Designing a nanobody against a Rhodopirellula transmembrane protein

A methionine on a helix is the landmark of this site on a transmembrane protein from Rhodopirellula. Its flexible side chain forms a greasy patch with valine, leucine and isoleucine, with charged residues nearby.

The target, which may be one domain of the protein: MIAVETKLWITGPESERWFDAVRVMWAADFHPERFASLRELPLRKRNLRTQPTPIAEVVLWAGVPEGILELTRWLGSPAAHAGHRLYIAAGQWSDAERSVLQRFGVRLTVAELTDLIAIQPIVRDWSLRVSQ

The starting nanobody: EVQLVESGGGLVQPGGSLTLSCAASGFTGSFDIMAWYRQAPGKKRELVAGISYSGRTSYADSVKGRFTISRDNAKNSVYLQMNSLRAEDTAVYYCAAFGTSPRSGGLMAYWGQGTLVTVSS

All structures and outcomes here are computed, and none is confirmed by experiment. Numbering is sequential along each chain and follows no antibody scheme.

At the start, the binder's Ile33 and Phe98 rest against that methionine, Met25, and its Tyr37 hydrogen-bonds to the methionine's backbone. Binder Arg56 forms a salt bridge with target Asp115. Each trial edits the running best within its binding loops, CDR1, CDR2 and CDR3.

Trial 1. G99V+S104T, both in CDR3, gives a better predicted binder and becomes the running best. Neither position holds a lasting target contact before or after, so the effect may come through loop shape. The binder shifts: its Asp32 meets target Thr114, its Tyr37 meets Ala27, and its Ile33 trades Met25 and Leu113 for Ile117.

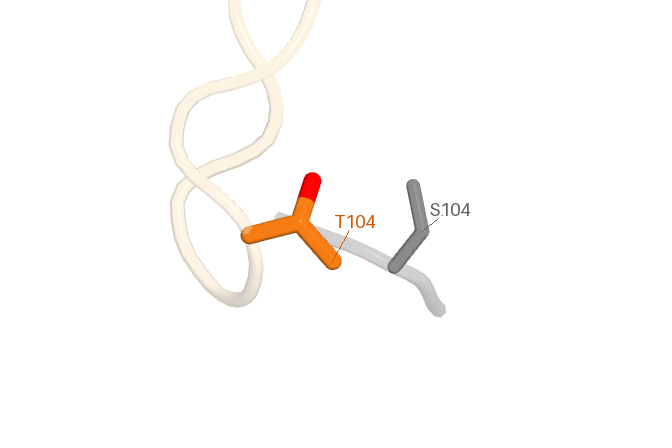
S104T, with the old binder overlaid on the new pose, shows the old side chain in gray and the new in orange, while target residues, blue in close-ups, are too distant to appear. Only one of the repeated predictions is pictured each time, with dashes for its possible hydrogen bonds; the text counts only contacts that most of the models share.

Trial 2. With S58R+T100D+G105A+G106R, predicted affinity decreases sharply. Ser58 in CDR2 had hydrogen-bonded to the backbone of target Ile117, and the backbone of Gly105 in CDR3 to target Arg17. The variant cannot be placed reliably, so crowding and lost glycine flexibility are only possible causes.

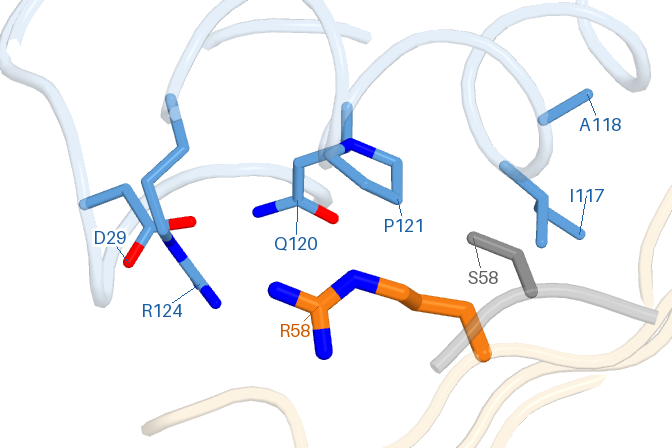
S58R beside target Asp29, Ile117, Ala118, Gln120, Pro121 and Arg124.

Trial 3. I33L+F98R makes the modelled interaction much weaker, leaving no dependable pose. In the running best, Ile33 in CDR1 lies against target Thr114 and Ile117, and Phe98 in CDR3 covers target Val24 and Met25. Arginine's charge probably suits that greasy surface badly, though the edits are not separated.

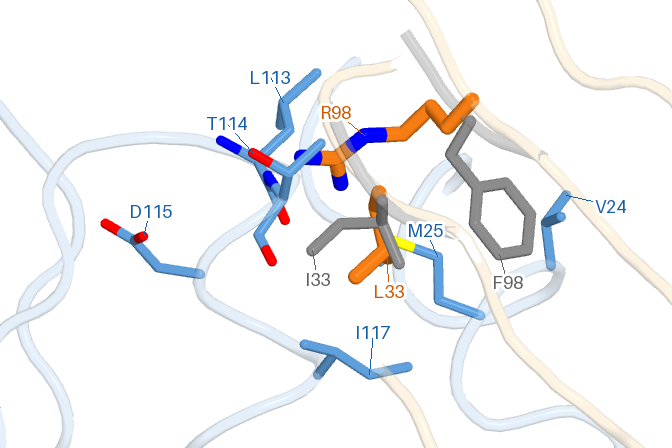
F98R and I33L on the earlier pose, near target Val24, Met25, Thr114 and Ile117.

Trial 4. I33L+Y53S is a poorer predicted binder. Leu33 adds target Met25 and Leu113 to the isoleucine's contacts, while CDR2 position 53 has no stable partner either way. The shifted binder gains salt bridges to target Arg17 and Glu112, but its Tyr37 loses the Met25 hydrogen bond and Ala27. Touching more residues need not mean fitting better.

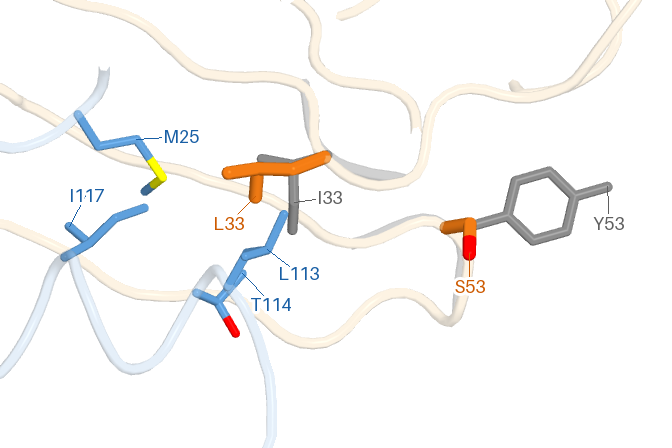
I33L and Y53S with target Met25, Leu113, Thr114 and Ile117.

Trial 5. After S30T+I33L, both in CDR1, predicted affinity decreases. Position 30 makes no lasting contact, and Leu33 exchanges target Ile117 for Met25 and Leu113. Binder Arg56 gains a salt bridge to target Glu112, while binder Asp32, Tyr37 and Lys44 lose contacts. Leucine is common to this trial and the last, but is alone in neither.

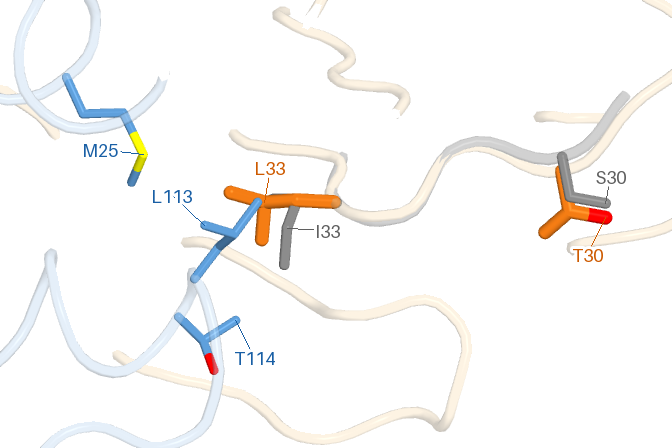
I33L and S30T with target Met25, Leu113 and Thr114.

Trial 6. Y53S+T57P, in CDR2, yields a far poorer predicted binder. Neither position engages the target steadily, yet the pose moves and hydrogen bonds to target His31 and Arg17 disappear. Contacts at the edited positions do not explain the drop.

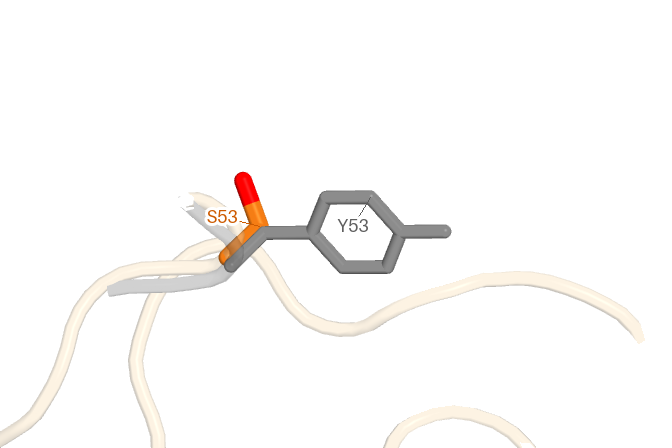
Y53S, with no target residue near enough to draw.

Trial 7. Under Y59R+L107P, the modelled interaction gets much weaker and the binder's placement becomes uncertain. Tyr59 in CDR2 only grazed target Pro121, but Leu107 in CDR3 nestled against target Ala21, Val24 and Met25. Proline plausibly gives up that hydrophobic cover and constrains the loop, although the arginine may contribute.

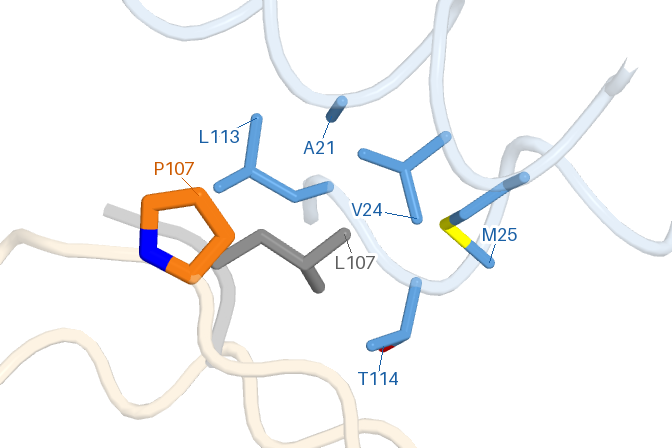
L107P on the earlier pose, near target Ala21, Val24 and Met25.

Trial 8. I33L+S58A leaves predicted affinity about the same, and the running best stands. Leu33 moves from target Thr114 and Ile117 to Met25 and Leu113, while Ala58 replaces serine's hydrogen bond with nonpolar contact on Ile117. Binder Asp32 and Arg56 gain salt bridges to target Arg17 and Glu112 respectively, perhaps offsetting losses at binder Tyr37.

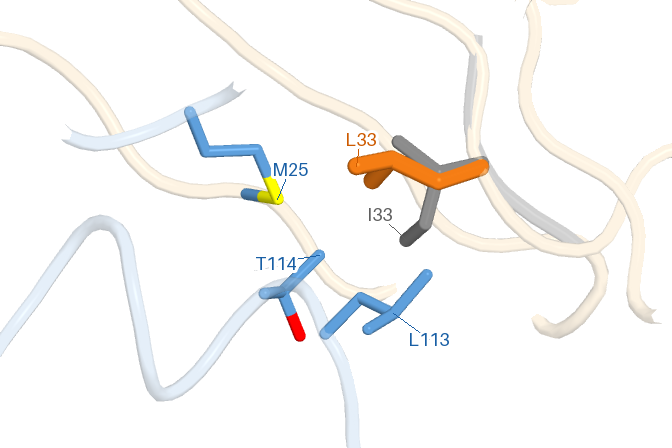
I33L facing target Met25, Leu113 and Thr114.

Trial 9. With I33L+T57P+S58A+M108L, predicted affinity increases, and all four edits are carried forward. Leu33, Ala58 and the new salt bridges behave as in trial 8, and binder Thr100 now hydrogen-bonds to target Arg17. The difference from that trial is Pro57 in CDR2 and Leu108 in CDR3. Neither has a steady target partner, so one or both may help by positioning the loops.

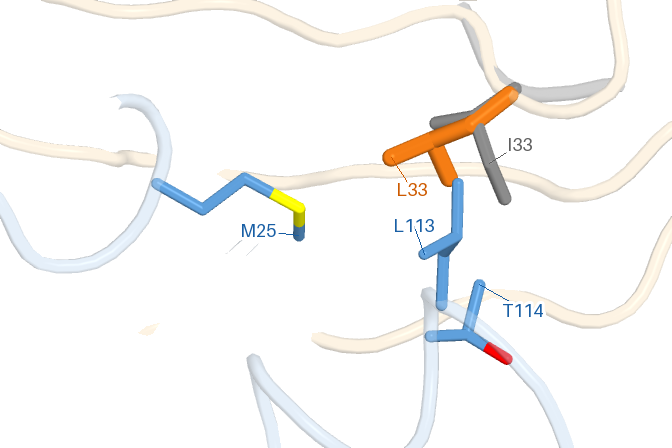
I33L beside target Met25, Leu113 and Thr114, with the old binder overlaid on the new pose.

Trial 10. F98R+S101D, in CDR3, produces a far poorer predicted binder with no trustworthy pose. Ser101 had no lasting contact, whereas Phe98 covered target Val24 and Met25. As in trial 3, replacing an aromatic ring with a charge is the likelier cause.

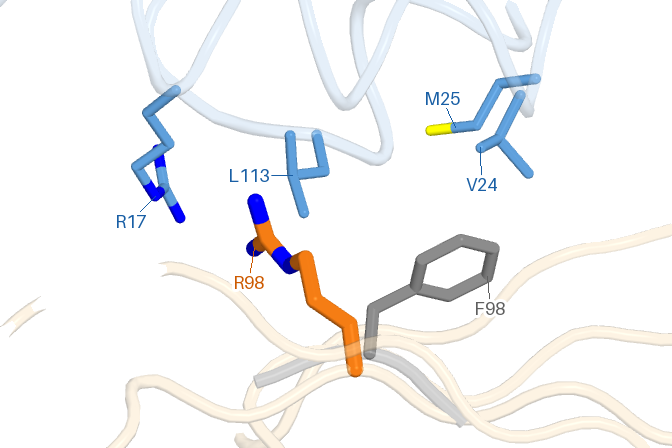
F98R on the earlier pose, among target Arg17, Val24, Met25 and Leu113.

Trial 11. D32T+T104R makes predicted affinity decrease steeply. Asp32 in CDR1 had a salt bridge to target Arg17, which neutral threonine merely brushes, and binder Thr100 also stops resting on that arginine. Position 104 only skims target Glu16 either way. The lost charge pair is a plausible cause, though Arg104 may share the blame.

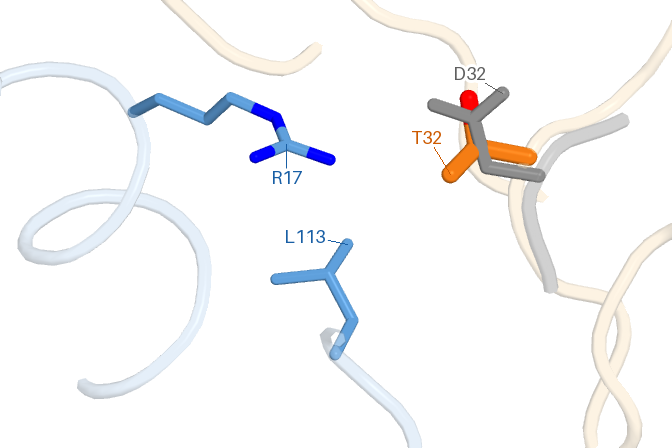
D32T with target Arg17 and Leu113.

Trial 12. With L33I+S52G+Y53S+G106K, spanning all three loops, the modelled interaction gets weaker. Ile33 keeps leucine's partners and adds target Thr114, while the other edited positions touch lightly at most. Binder Tyr37 regains its hydrogen bond, but Asp32 and Thr100 both lose their hold on target Arg17, possibly because Lys106 brings positive charge nearby.

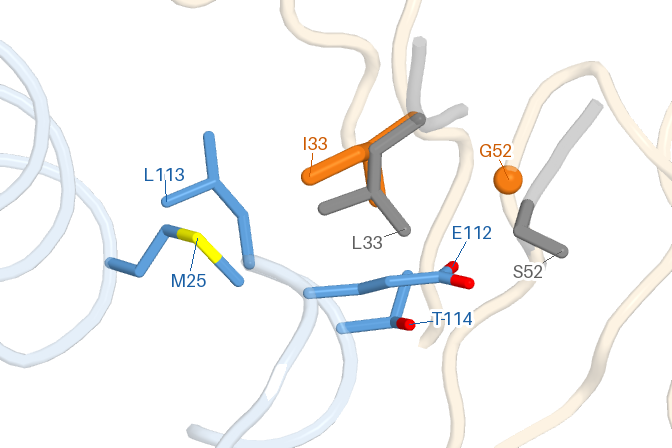
L33I and S52G with target Met25, Glu112, Leu113 and Thr114.

Trial 13. T100E+T104R, in CDR3, is a much poorer predicted binder. Glu100 turns threonine's hydrogen bond with target Arg17 into a salt bridge, but binder Asp32 loses its own, and binder Leu107 loses a backbone hydrogen bond to target Asp20. The binder's two acids may compete for one partner. Arg104 makes no steady contact, yet it also features in trial 11 and remains a suspect.

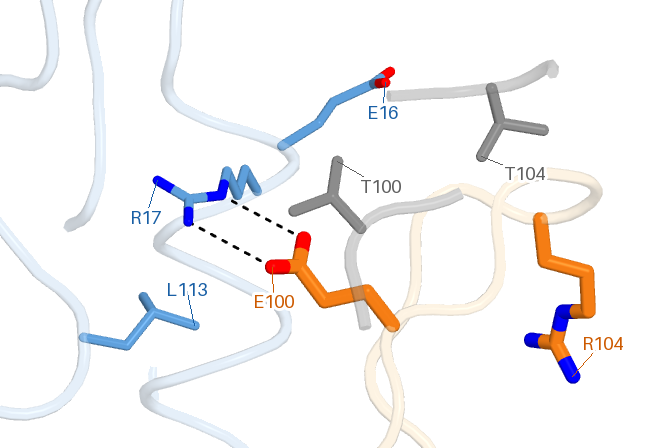
T100E and T104R with target Glu16, Arg17 and Leu113.

Trial 14. Y53S+S101D makes the modelled interaction stronger and becomes the running best. Neither the CDR2 nor the CDR3 position holds the target before or after, so contacts do not explain the gain. Both edits appeared earlier in losing combinations, a reminder that a group's outcome does not settle each member's worth.

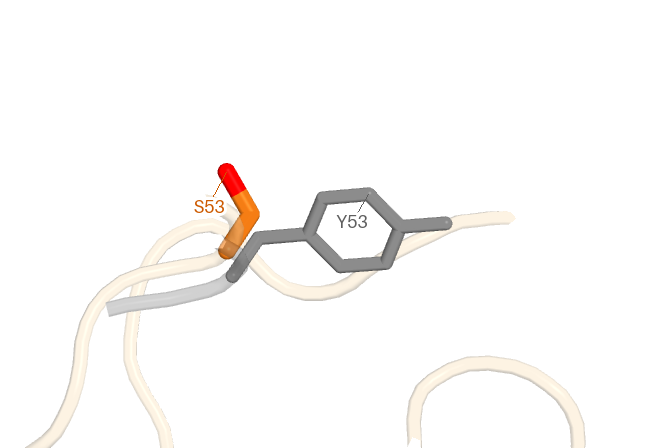
Y53S, with no target residue within drawing range.

Trial 15. After S52E+R56H+A58V+G106H, predicted affinity decreases greatly. In CDR2, His56 gives up arginine's salt bridges to target Glu112 and Asp115, while Glu52 puts a negative charge beside Glu112, a likely mismatch. The binder's salt bridge and hydrogen bond to target Arg17 also go. Val58 reaching target Ala118 and His106 bonding to target Asp20 do not compensate.

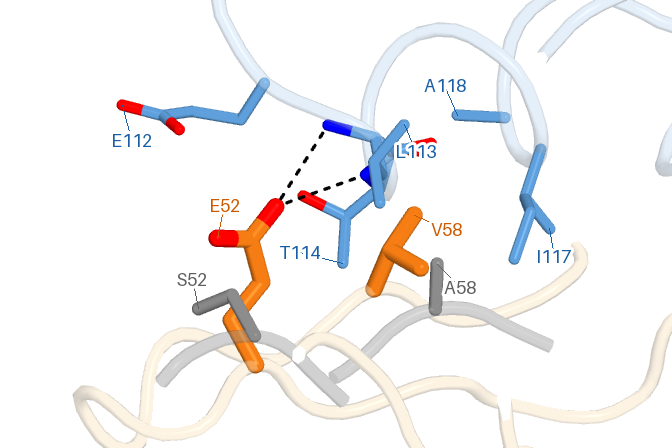
A58V and S52E with target Glu112, Thr114, Ile117 and Ala118.

Trial 16. F98R+L108P, in CDR3, leaves the modelled interaction far weaker, without a reliable pose. The ring covering target Val24 and Met25 is again removed. Leu108 had no lasting contact, but proline there could also distort the loop.

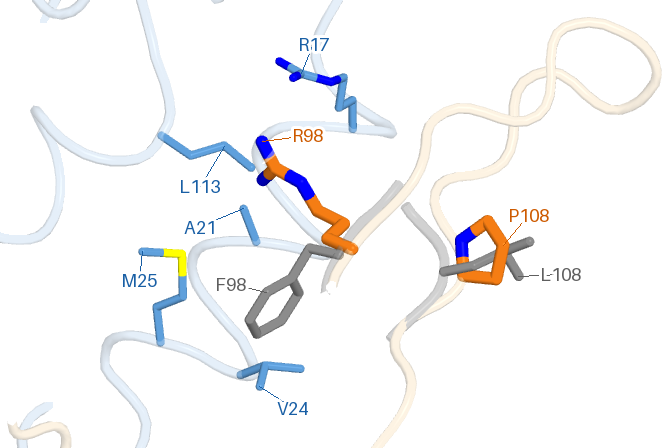
F98R and L108P on the earlier pose, near target Ala21, Val24 and Met25.

Trial 17. G50Q+S52N, in CDR2, gives a far poorer predicted binder that cannot be placed with confidence. Gly50 lay at the edge of contact with target Thr114 and Ile117, as did Ser52 with target Glu112 and Thr114. There may be too little room for larger side chains.

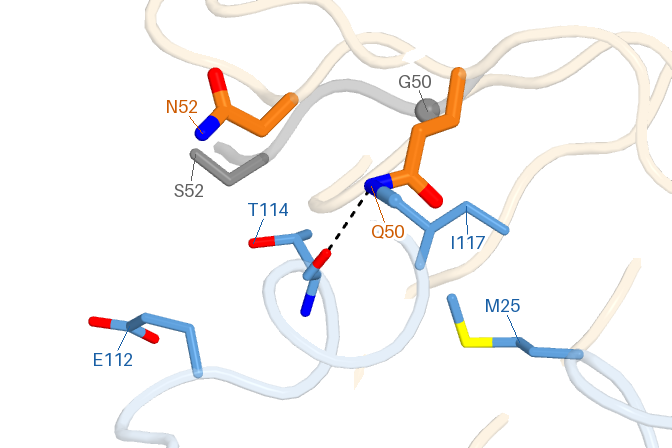
G50Q and S52N with target Met25, Glu112, Thr114 and Ile117.

The overall best is the design from trial 14, carrying I33L+Y53S+T57P+S58A+G99V+S101D+S104T+M108L. It is a far better predicted binder than the start, although its modelled interface is only moderately confident.

Its sequence: EVQLVESGGGLVQPGGSLTLSCAASGFTGSFDLMAWYRQAPGKKRELVAGISSSGRPAYADSVKGRFTISRDNAKNSVYLQMNSLRAEDTAVYYCAAFVTDPRTGGLLAYWGQGTLVTVSS

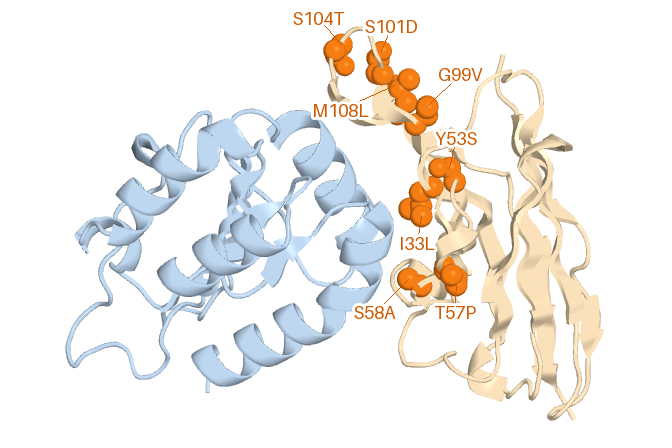
The whole final complex, with the target pale blue, the binder pale orange and side chains that differ from the start as orange spheres.

Against this target, the predictions favor a hydrophobic centre flanked by complementary charges. In the centre, the binder's aromatic Phe98 covers target Val24 and Met25, its Leu33 meets Met25 and Leu113, and its Leu107 lies across Arg17, Asp20, Ala21 and Leu113. Its small Ala58 fits against target Thr114 and Ile117. Framework residues Lys44, Leu47 and Trp111 rest on target Ala28, Ile117 and Val24 respectively.

On the flanks, the favored design offers target Arg17 an acid at binder position 32 and a neutral hydrogen-bonding threonine at 100. It answers target Glu112 and Asp115 with arginine at 56. Loop positions without direct contacts also deserve attention, since every improvement includes edits there.

Because the edits came in groups, the cautions are inferences. The predictions favor avoiding arginine at binder positions 98 and 104, proline at 107 or 108, bulky replacements at 50, 52, 58 and 106, an acid next to target Glu112, and new contacts that cost the established hold on target Arg17.